Target, an ATP synthase F1 complex delta/epsilon subunit N-terminal domain-containing protein from Katanobacteria (possibly one domain of it): MLNTIPKDIKLFLNMQSQDRVFHKGGVETVTGLNDKGEFDILPQHANFISLVRNYIIIDKGLKTEKKFAIAKGILRTTKNRVDIFLD

Starting binder, a 122-residue nanobody (VHH): QVQLVESGGGMVQPGGSLRLSCAASGFTFSSYFMSWVRRAPGKGPEWVSTIDRDGSLTYYADSVKGRFTISRDNAKNTLYLQMNSLKPEDTALYYCARNNNLELSTDGLDYWGQGTQVTVSS

In silico complex, binder last:
Amino acid sequence: MLNTIPKDIKLFLNMQSQDRVFHKGGVETVTGLNDKGEFDILPQHANFISLVRNYIIIDKGLKTEKKFAIAKGILRTTKNRVDIFLD
Amino acid sequence: QVQLVESGGGMVQPGGSLRLSCAASGFTFSSYFMSWVRRAPGKGPEWVSTIDRDGSLTYYADSVKGRFTISRDNAKNTLYLQMNSLKPEDTALYYCARNNNLELSTDGLDYWGQGTQVTVSS
């Protein structure tokens, strides 16, 4: 990847419902669950839209890991930004 | 004023069962995820279980999966924890807590009860 973002670039995660923001800030990775299984979002990813259900994990496997309970939502990514819209 | 009052603790032998209850008042109970947290002697708090608003989704720490069942009755504003196959390591003060941020941890629990003691010993 000749035009890669520097290795220390993080994702910016915005996770919210209509009424509340649950997370807004930099993260290393985002992990979600859809009907095909668990998937990971890393920096320098392609644009991607998916339903998500049951849980979201930020920084899976790192000491900054957090896991969130969700019912359903929509995850949308661009380059280094992840938006999650919860029902 | 938000209040959470736990009950149902006691002494049991290994392999025994207990059912904990938590009476909630001072807020719209059905609008919140709820959690159980425990504190063993000499240790920090440990997240045990979380349940969503209508009870359709439940989450458990690995140490209690298959043995504990969280449930709620929104008509009675009551949270429950059915504890089966109890082990000595389950000995702890058990707290009911309101989950404010959906996190499956002890963080983001904004109101806690006073706790109910569970002691598992032979």

The site consisted of target strand residues R20, F22, Y55 and K66 through A71, plus the loop residue N54. Numbering is sequential along each chain and follows no antibody scheme. All structures and effects described here came from computation, and none was measured in an experiment.

At the start, the binder's CDR3 lay along a target strand, with L102 and L104 making backbone-to-backbone hydrogen bonds to target A69 and K67. In the same loop, E103 rested against target K66 and F68, and N100 hydrogen-bonded to target R20. From CDR2, Y59 bonded to the backbone of target N54 and I70, while L57 touched target A71. CDR1 placed F33 against target A69.

The first variant combined F33->L, D52->M and L57->I, and predicted affinity increased greatly. Binder D52, in CDR2, had made no steady contact, whereas M52 lay across target A69, I70 and A71. I57 met target N54 instead of A71, L33 only grazed target A69, and binder N100 kept just its backbone bond to target R20. Replacing a carboxylate with a flexible, nonpolar side chain beside a hydrophobic patch was a plausible source of the gain, though no swap was tested alone. This variant became the current lead.

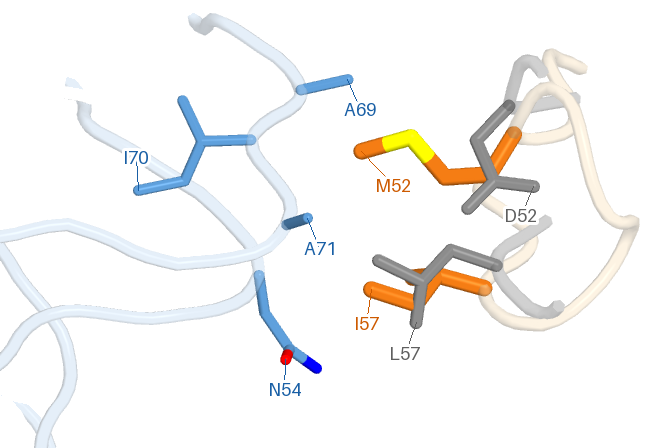
L57->I and D52->M beside target N54, A69, I70 and A71, with old side chains in gray, new ones in orange and target residues in blue. Each close-up shows one of several predicted models, with close polar atoms joined by dashes; the description keeps to bonds found in a majority of the models.

Next came L33->R, M52->F and I57->A, which together were expected to hurt badly. The variant could not be placed reliably on the target, so its contacts were unknown. A rigid ring may have fitted target A69 to A71 less well than methionine, and alanine offered little to lay against target N54.

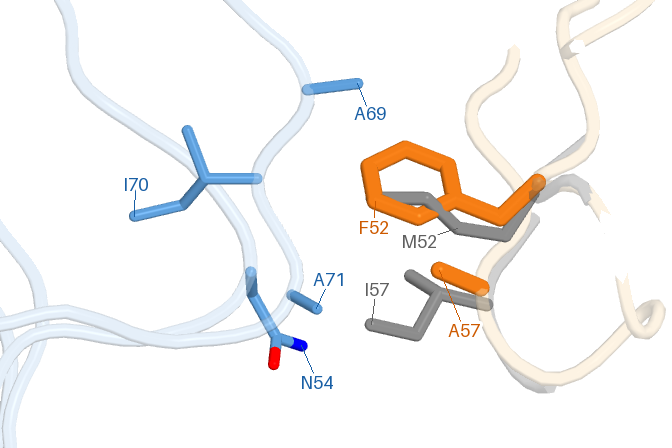
M52->F and I57->A, overlaid on the lead's pose near target N54, A69, I70 and A71.

With M52->Y, I57->Y and N101->E, predicted affinity decreased. Binder Y52 covered the same target residues as methionine had, Y57 reached target A71 as well as N54, and E101 formed a salt bridge with target R20, which the asparagine had only brushed. Binder Y59 also gained a hydrogen bond to target N54, and L102 a contact with target F68. These added contacts did not explain the decline.

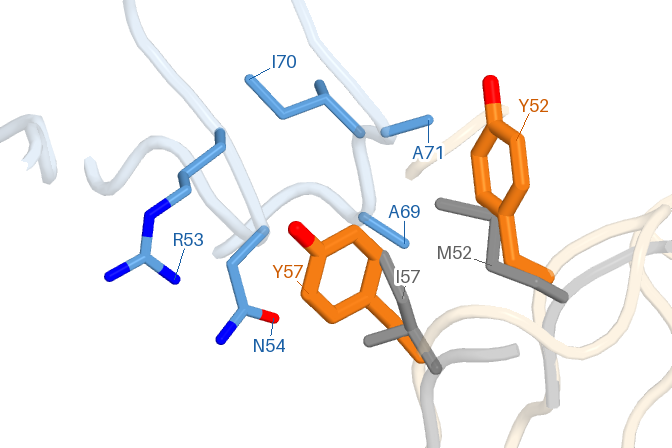
M52->Y and I57->Y with target R53, N54 and A69 through A71.

Pairing Y59->W with N101->I decreased predicted affinity sharply. No dependable binding geometry emerged. In the current lead, Y59 hydrogen-bonded to the backbone of target N54 and I70, and the larger tryptophan may not have fitted there, although the swap at binder position 101 could equally have been responsible.

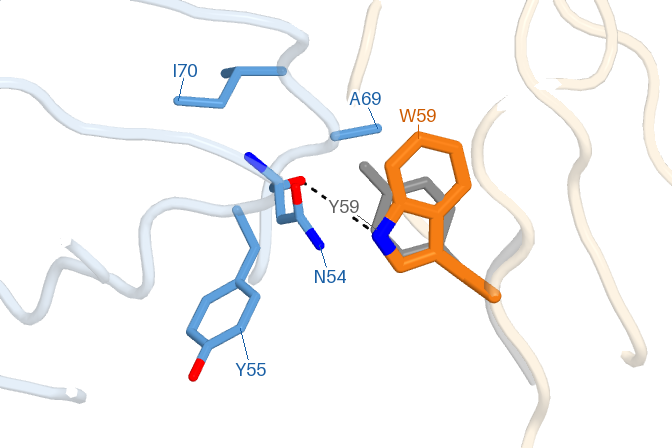
Y59->W among target N54, Y55, A69 and I70.

A variant carrying M52->Y, N101->K and L104->H was expected to hurt binding severely. Its position on the target was unresolved. Lysine would have brought a positive charge near target R20, and histidine a polar ring where leucine had lain against target K67, F68 and A69. Either might have been costly.

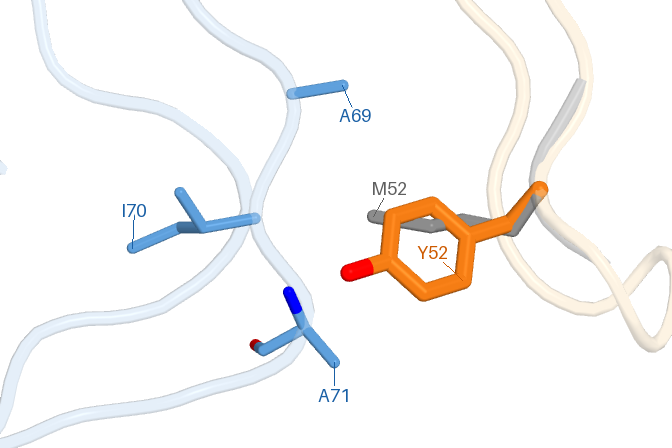
M52->Y, superimposed on the lead's pose beside target A69, I70 and A71.

Two CDR3 swaps, N100->E and L102->Y, increased predicted affinity. Binder E100 kept the backbone hydrogen bond to target R20 and added a salt bridge with it. Y102 preserved the leucine's contact with target F22 and its backbone bond to target A69, while also leaning on R20. An arginine can pair with a carboxylate and lie against an aromatic ring at once, so the swaps may have worked together. Both were carried forward, joining L33, M52 and I57 in the current lead.

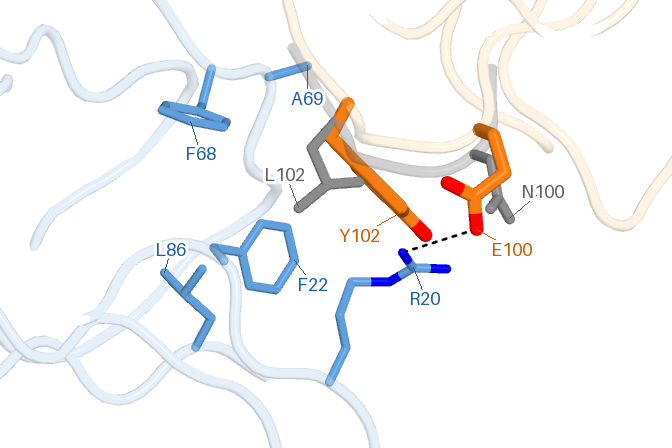
L102->Y and N100->E with target R20, F22, F68 and A69.

Against this new lead, Y59->H, E100->L and E103->M were expected to hurt. Binder H59 still bonded to the backbone of target N54 and now touched Y55, but it lost the bond to I70 and the contact with A69. L100 gave up both the salt bridge and the backbone bond to target R20. M103 sat against target K66 and F68 as glutamate had, and binder I57 picked up target A71. The lost polar interactions seemed the likeliest cost.

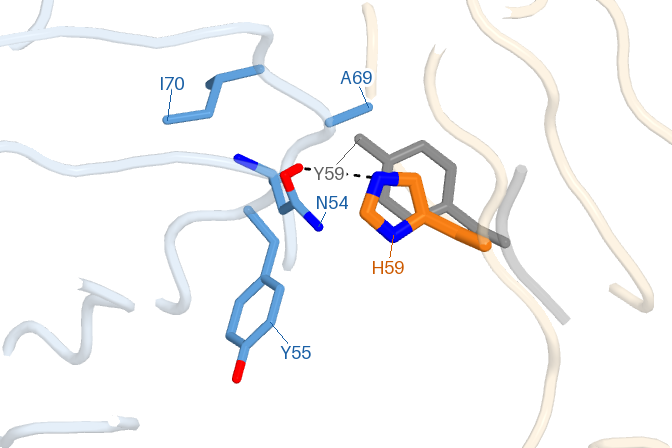
Y59->H next to target N54, Y55, A69 and I70.

The combination of I57->Y and L104->Q brought a large decrease in predicted affinity. There was no trustworthy complex to inspect. Because an earlier variant with Y57 had still docked, suspicion fell more on the glutamine, a polar replacement for the leucine that covered target K67 through A69.

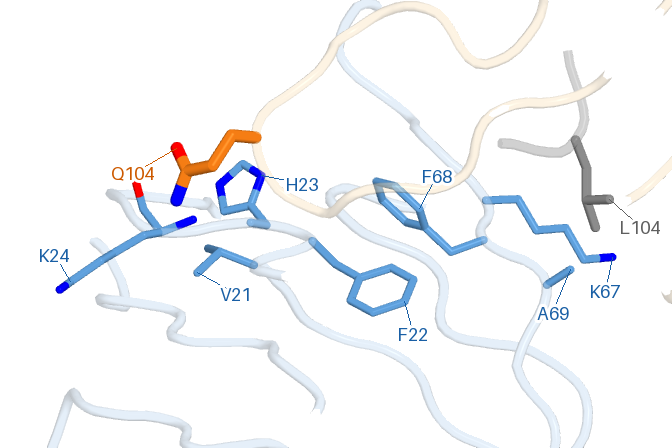
L104->Q, laid onto the lead's pose near target F22, K67, F68 and A69.

When L33->P, I57->D and N101->M were made together, predicted affinity decreased steeply. The nanobody found no well-defined placement. Proline might have distorted CDR1, and aspartate put a charge where isoleucine had rested on target N54, but neither idea could be checked against contacts.

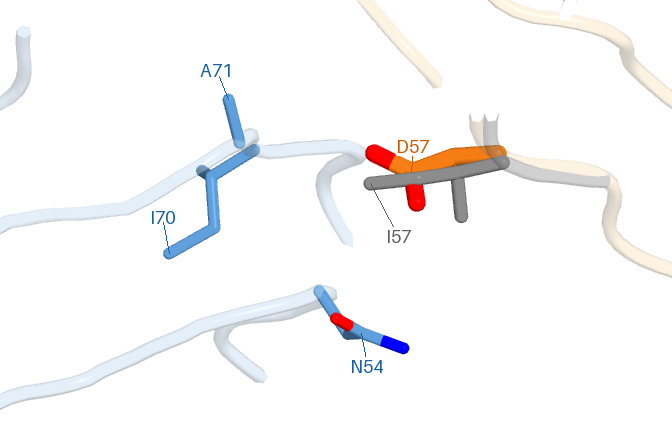
I57->D, overlaid on the lead's pose with target N54, I70 and A71.

Y59->F and Y102->F, each removing a hydroxyl, left predicted affinity about unchanged. Binder F102 reproduced the tyrosine's contacts with target R20, F22 and A69. F59 lost the hydrogen bonds to the target backbone but stayed against N54 and A69 and added Y55, while binder E103 slipped off target K66. The rings therefore appeared to matter more than their hydroxyls. The current lead kept both tyrosines.

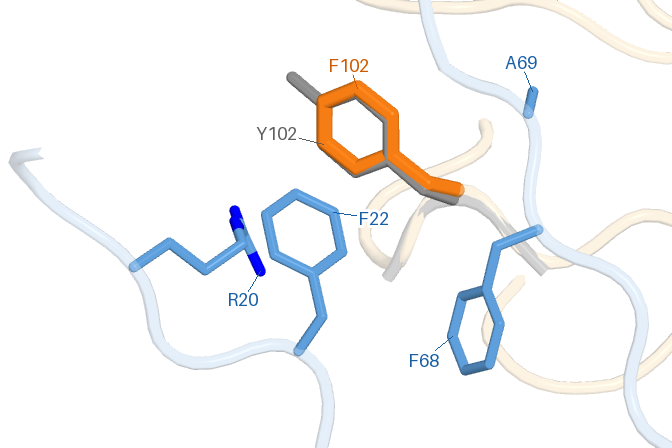
Y102->F beside target R20, F22, F68 and A69.

Within CDR3, the set N101->E, Y102->L and L104->D was expected to hurt greatly. It yielded no reliable bound structure. The swaps removed the ring that had met target R20 and F22 and placed a carboxylate where leucine had touched target F68 and A69, probably a poor setting for a charge.

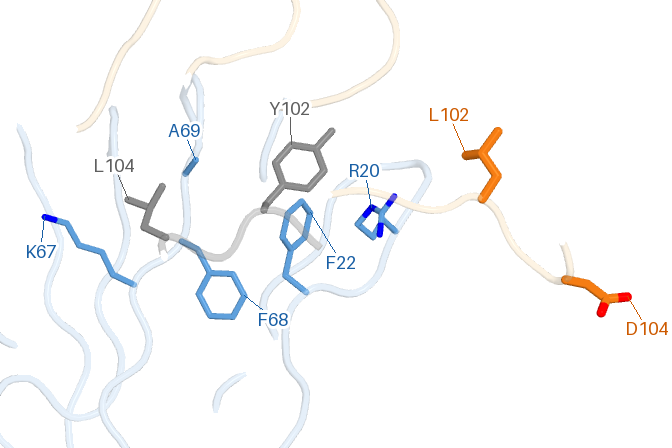
Y102->L and L104->D, superimposed on the lead's pose with target R20, F22 and K67 through A69.

L33->F and Y102->L restored two starting residues, and predicted affinity decreased markedly. The binding mode became uncertain, even though both residues had contacted target A69 in the starting design. Their fit evidently depended on the surrounding sequence. F33 might have crowded the binder's M52 over that alanine, but no contacts were available to confirm it.

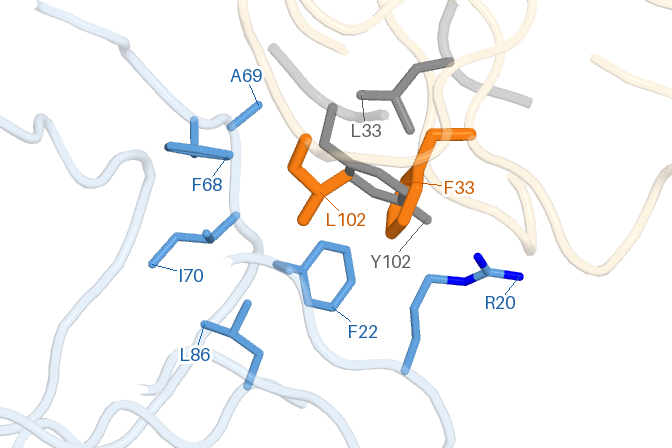
Y102->L and L33->F with target R20, F22, F68, A69 and I70.

Combining Y102->L with L104->I decreased predicted affinity by a wide margin. Both backbone bonds to the target strand survived, and binder I104 touched the same residues as leucine had. L102, however, met target F22 and F68 instead of R20 and F22, and binder E100 lost its salt bridge to R20. This suggested that the ring at 102 helped hold the arginine in place for the glutamate, although isoleucine may have added its own cost.

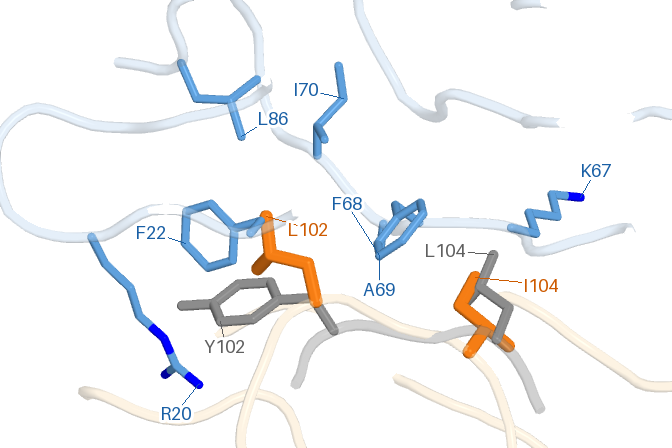
Y102->L and L104->I against target R20, F22 and K67 through I70.

The swaps N101->L and E103->S were expected to hurt substantially. No convincing arrangement of the two proteins resulted. Serine may have been too short to replace glutamate against target K66 and F68. Binder N101 had only skimmed target R20, F22 and F68, so any role it had might have lain in shaping the loop.

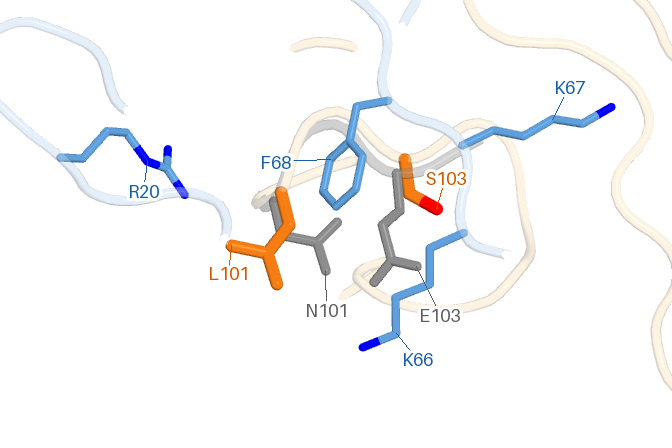
E103->S and N101->L near target R20, K66, K67 and F68.

For M52->I, I57->E and Y102->K, the decrease in predicted affinity was large. The variant's contacts could not be assigned with confidence. Lysine replaced an aromatic ring with a positive charge beside target R20, which could have repelled it, and both CDR2 swaps altered nonpolar side chains that had been touching the target.

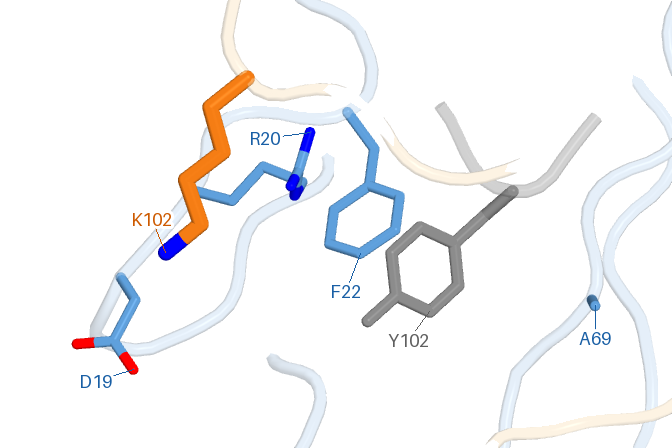
Y102->K, laid onto the lead's pose beside target D19, R20, F22 and A69.

Another variant introduced I57->Y, Y59->H and L104->Y and was expected to hurt heavily. It did not settle into a credible complex. Y57 and H59 had each appeared in variants that docked but fared worse than their leads, so either their combination or the bulk of tyrosine against target K67 through A69 may have been too much.

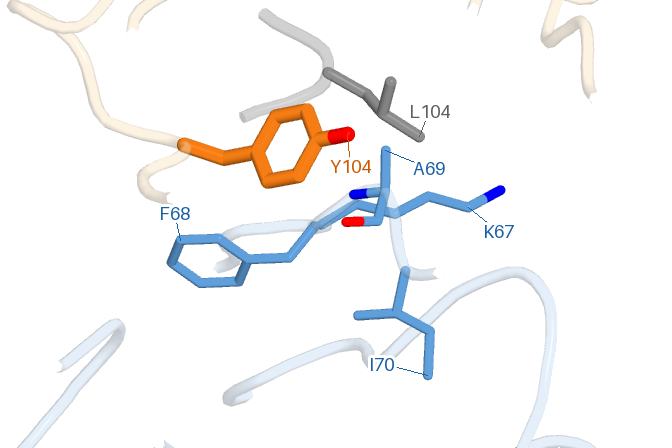
L104->Y, overlaid on the lead's pose along target K67, F68, A69 and I70.

After E100->D, E103->I and L104->I, predicted affinity decreased. Binder D100 retained the salt bridge and backbone bond to target R20, and I104 retained the leucine's contacts. I103 still touched target F68 but no longer K66. That small difference explained the result only in part, and the shorter acid or the branching of the isoleucines near the backbone may also have fitted less well.

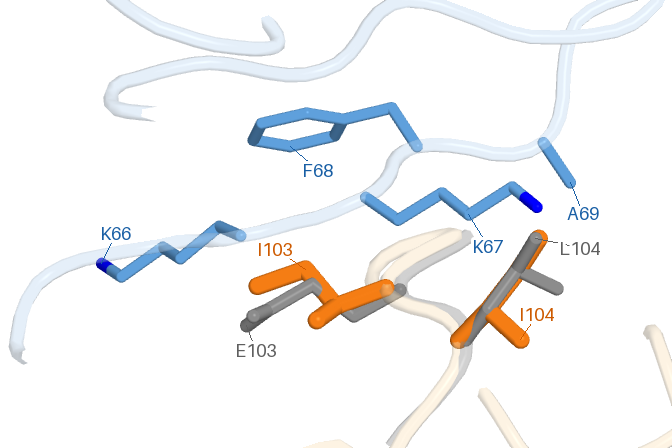
L104->I and E103->I with target K66, K67, F68 and A69.

Together, Y59->I, E103->F and L104->F decreased predicted affinity greatly. The modelled placement was too uncertain to interpret. The binder had lost its ring against target N54 and A69, and the adjacent phenylalanines may have crowded the stretch of CDR3 that paired with the target strand.

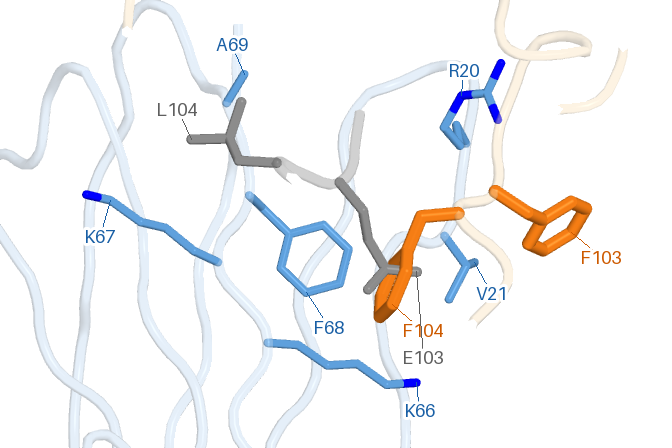
L104->F and E103->F, superimposed on the lead's pose near target R20 and K66 through A69.

The best design overall carried F33->L, D52->M, L57->I, N100->E and L102->Y. Its predicted affinity was far above that of the start, and its interface was modelled with moderate confidence.

Final sequence: QVQLVESGGGMVQPGGSLRLSCAASGFTFSSYLMSWVRRAPGKGPEWVSTIMRDGSITYYADSVKGRFTISRDNAKNTLYLQMNSLKPEDTALYYCARNENYELSTDGLDYWGQGTQVTVSS

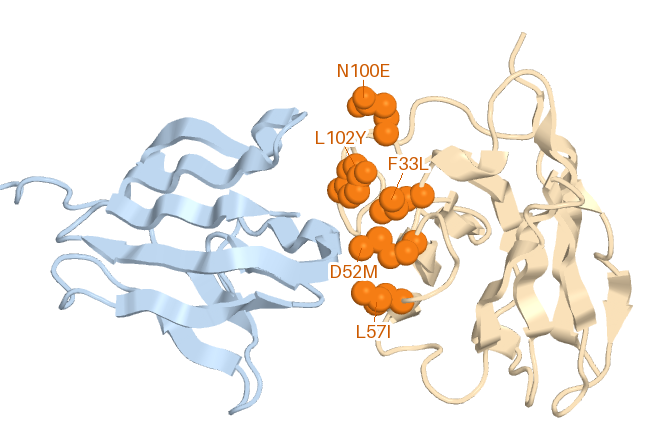
The whole final complex, with the target in pale blue, the binder in pale orange and the side chains that differ from the start as orange spheres.

The predictions favored a binder that paired its CDR3 backbone with the target strand, through position 102 to target A69 and position 104 to target K67. Around target R20 and F22, they favored an acid at binder position 100, with glutamate the best supported, and an aromatic ring at 102, either tyrosine or phenylalanine. Glutamate at binder position 103 spanned target K66 and F68, and leucine at 104 covered target K67 through A69. In CDR2, the preferred set was a flexible, nonpolar methionine at 52 over target A69 through A71, isoleucine at 57 against target N54, and tyrosine or phenylalanine at 59. Leucine at binder position 33 accompanied these but made little contact.

The predictions disfavored removing the ring at binder position 102 or the acid at 100, and putting rings at 52 or 57, acids at 57, or histidine, tryptophan or isoleucine at 59. Every variant that replaced binder N101, E103 or L104 also lost predicted affinity, even with a change as mild as leucine to isoleucine. Because swaps always came in groups, these preferences remained inferences from combinations, with no single swap's effect isolated.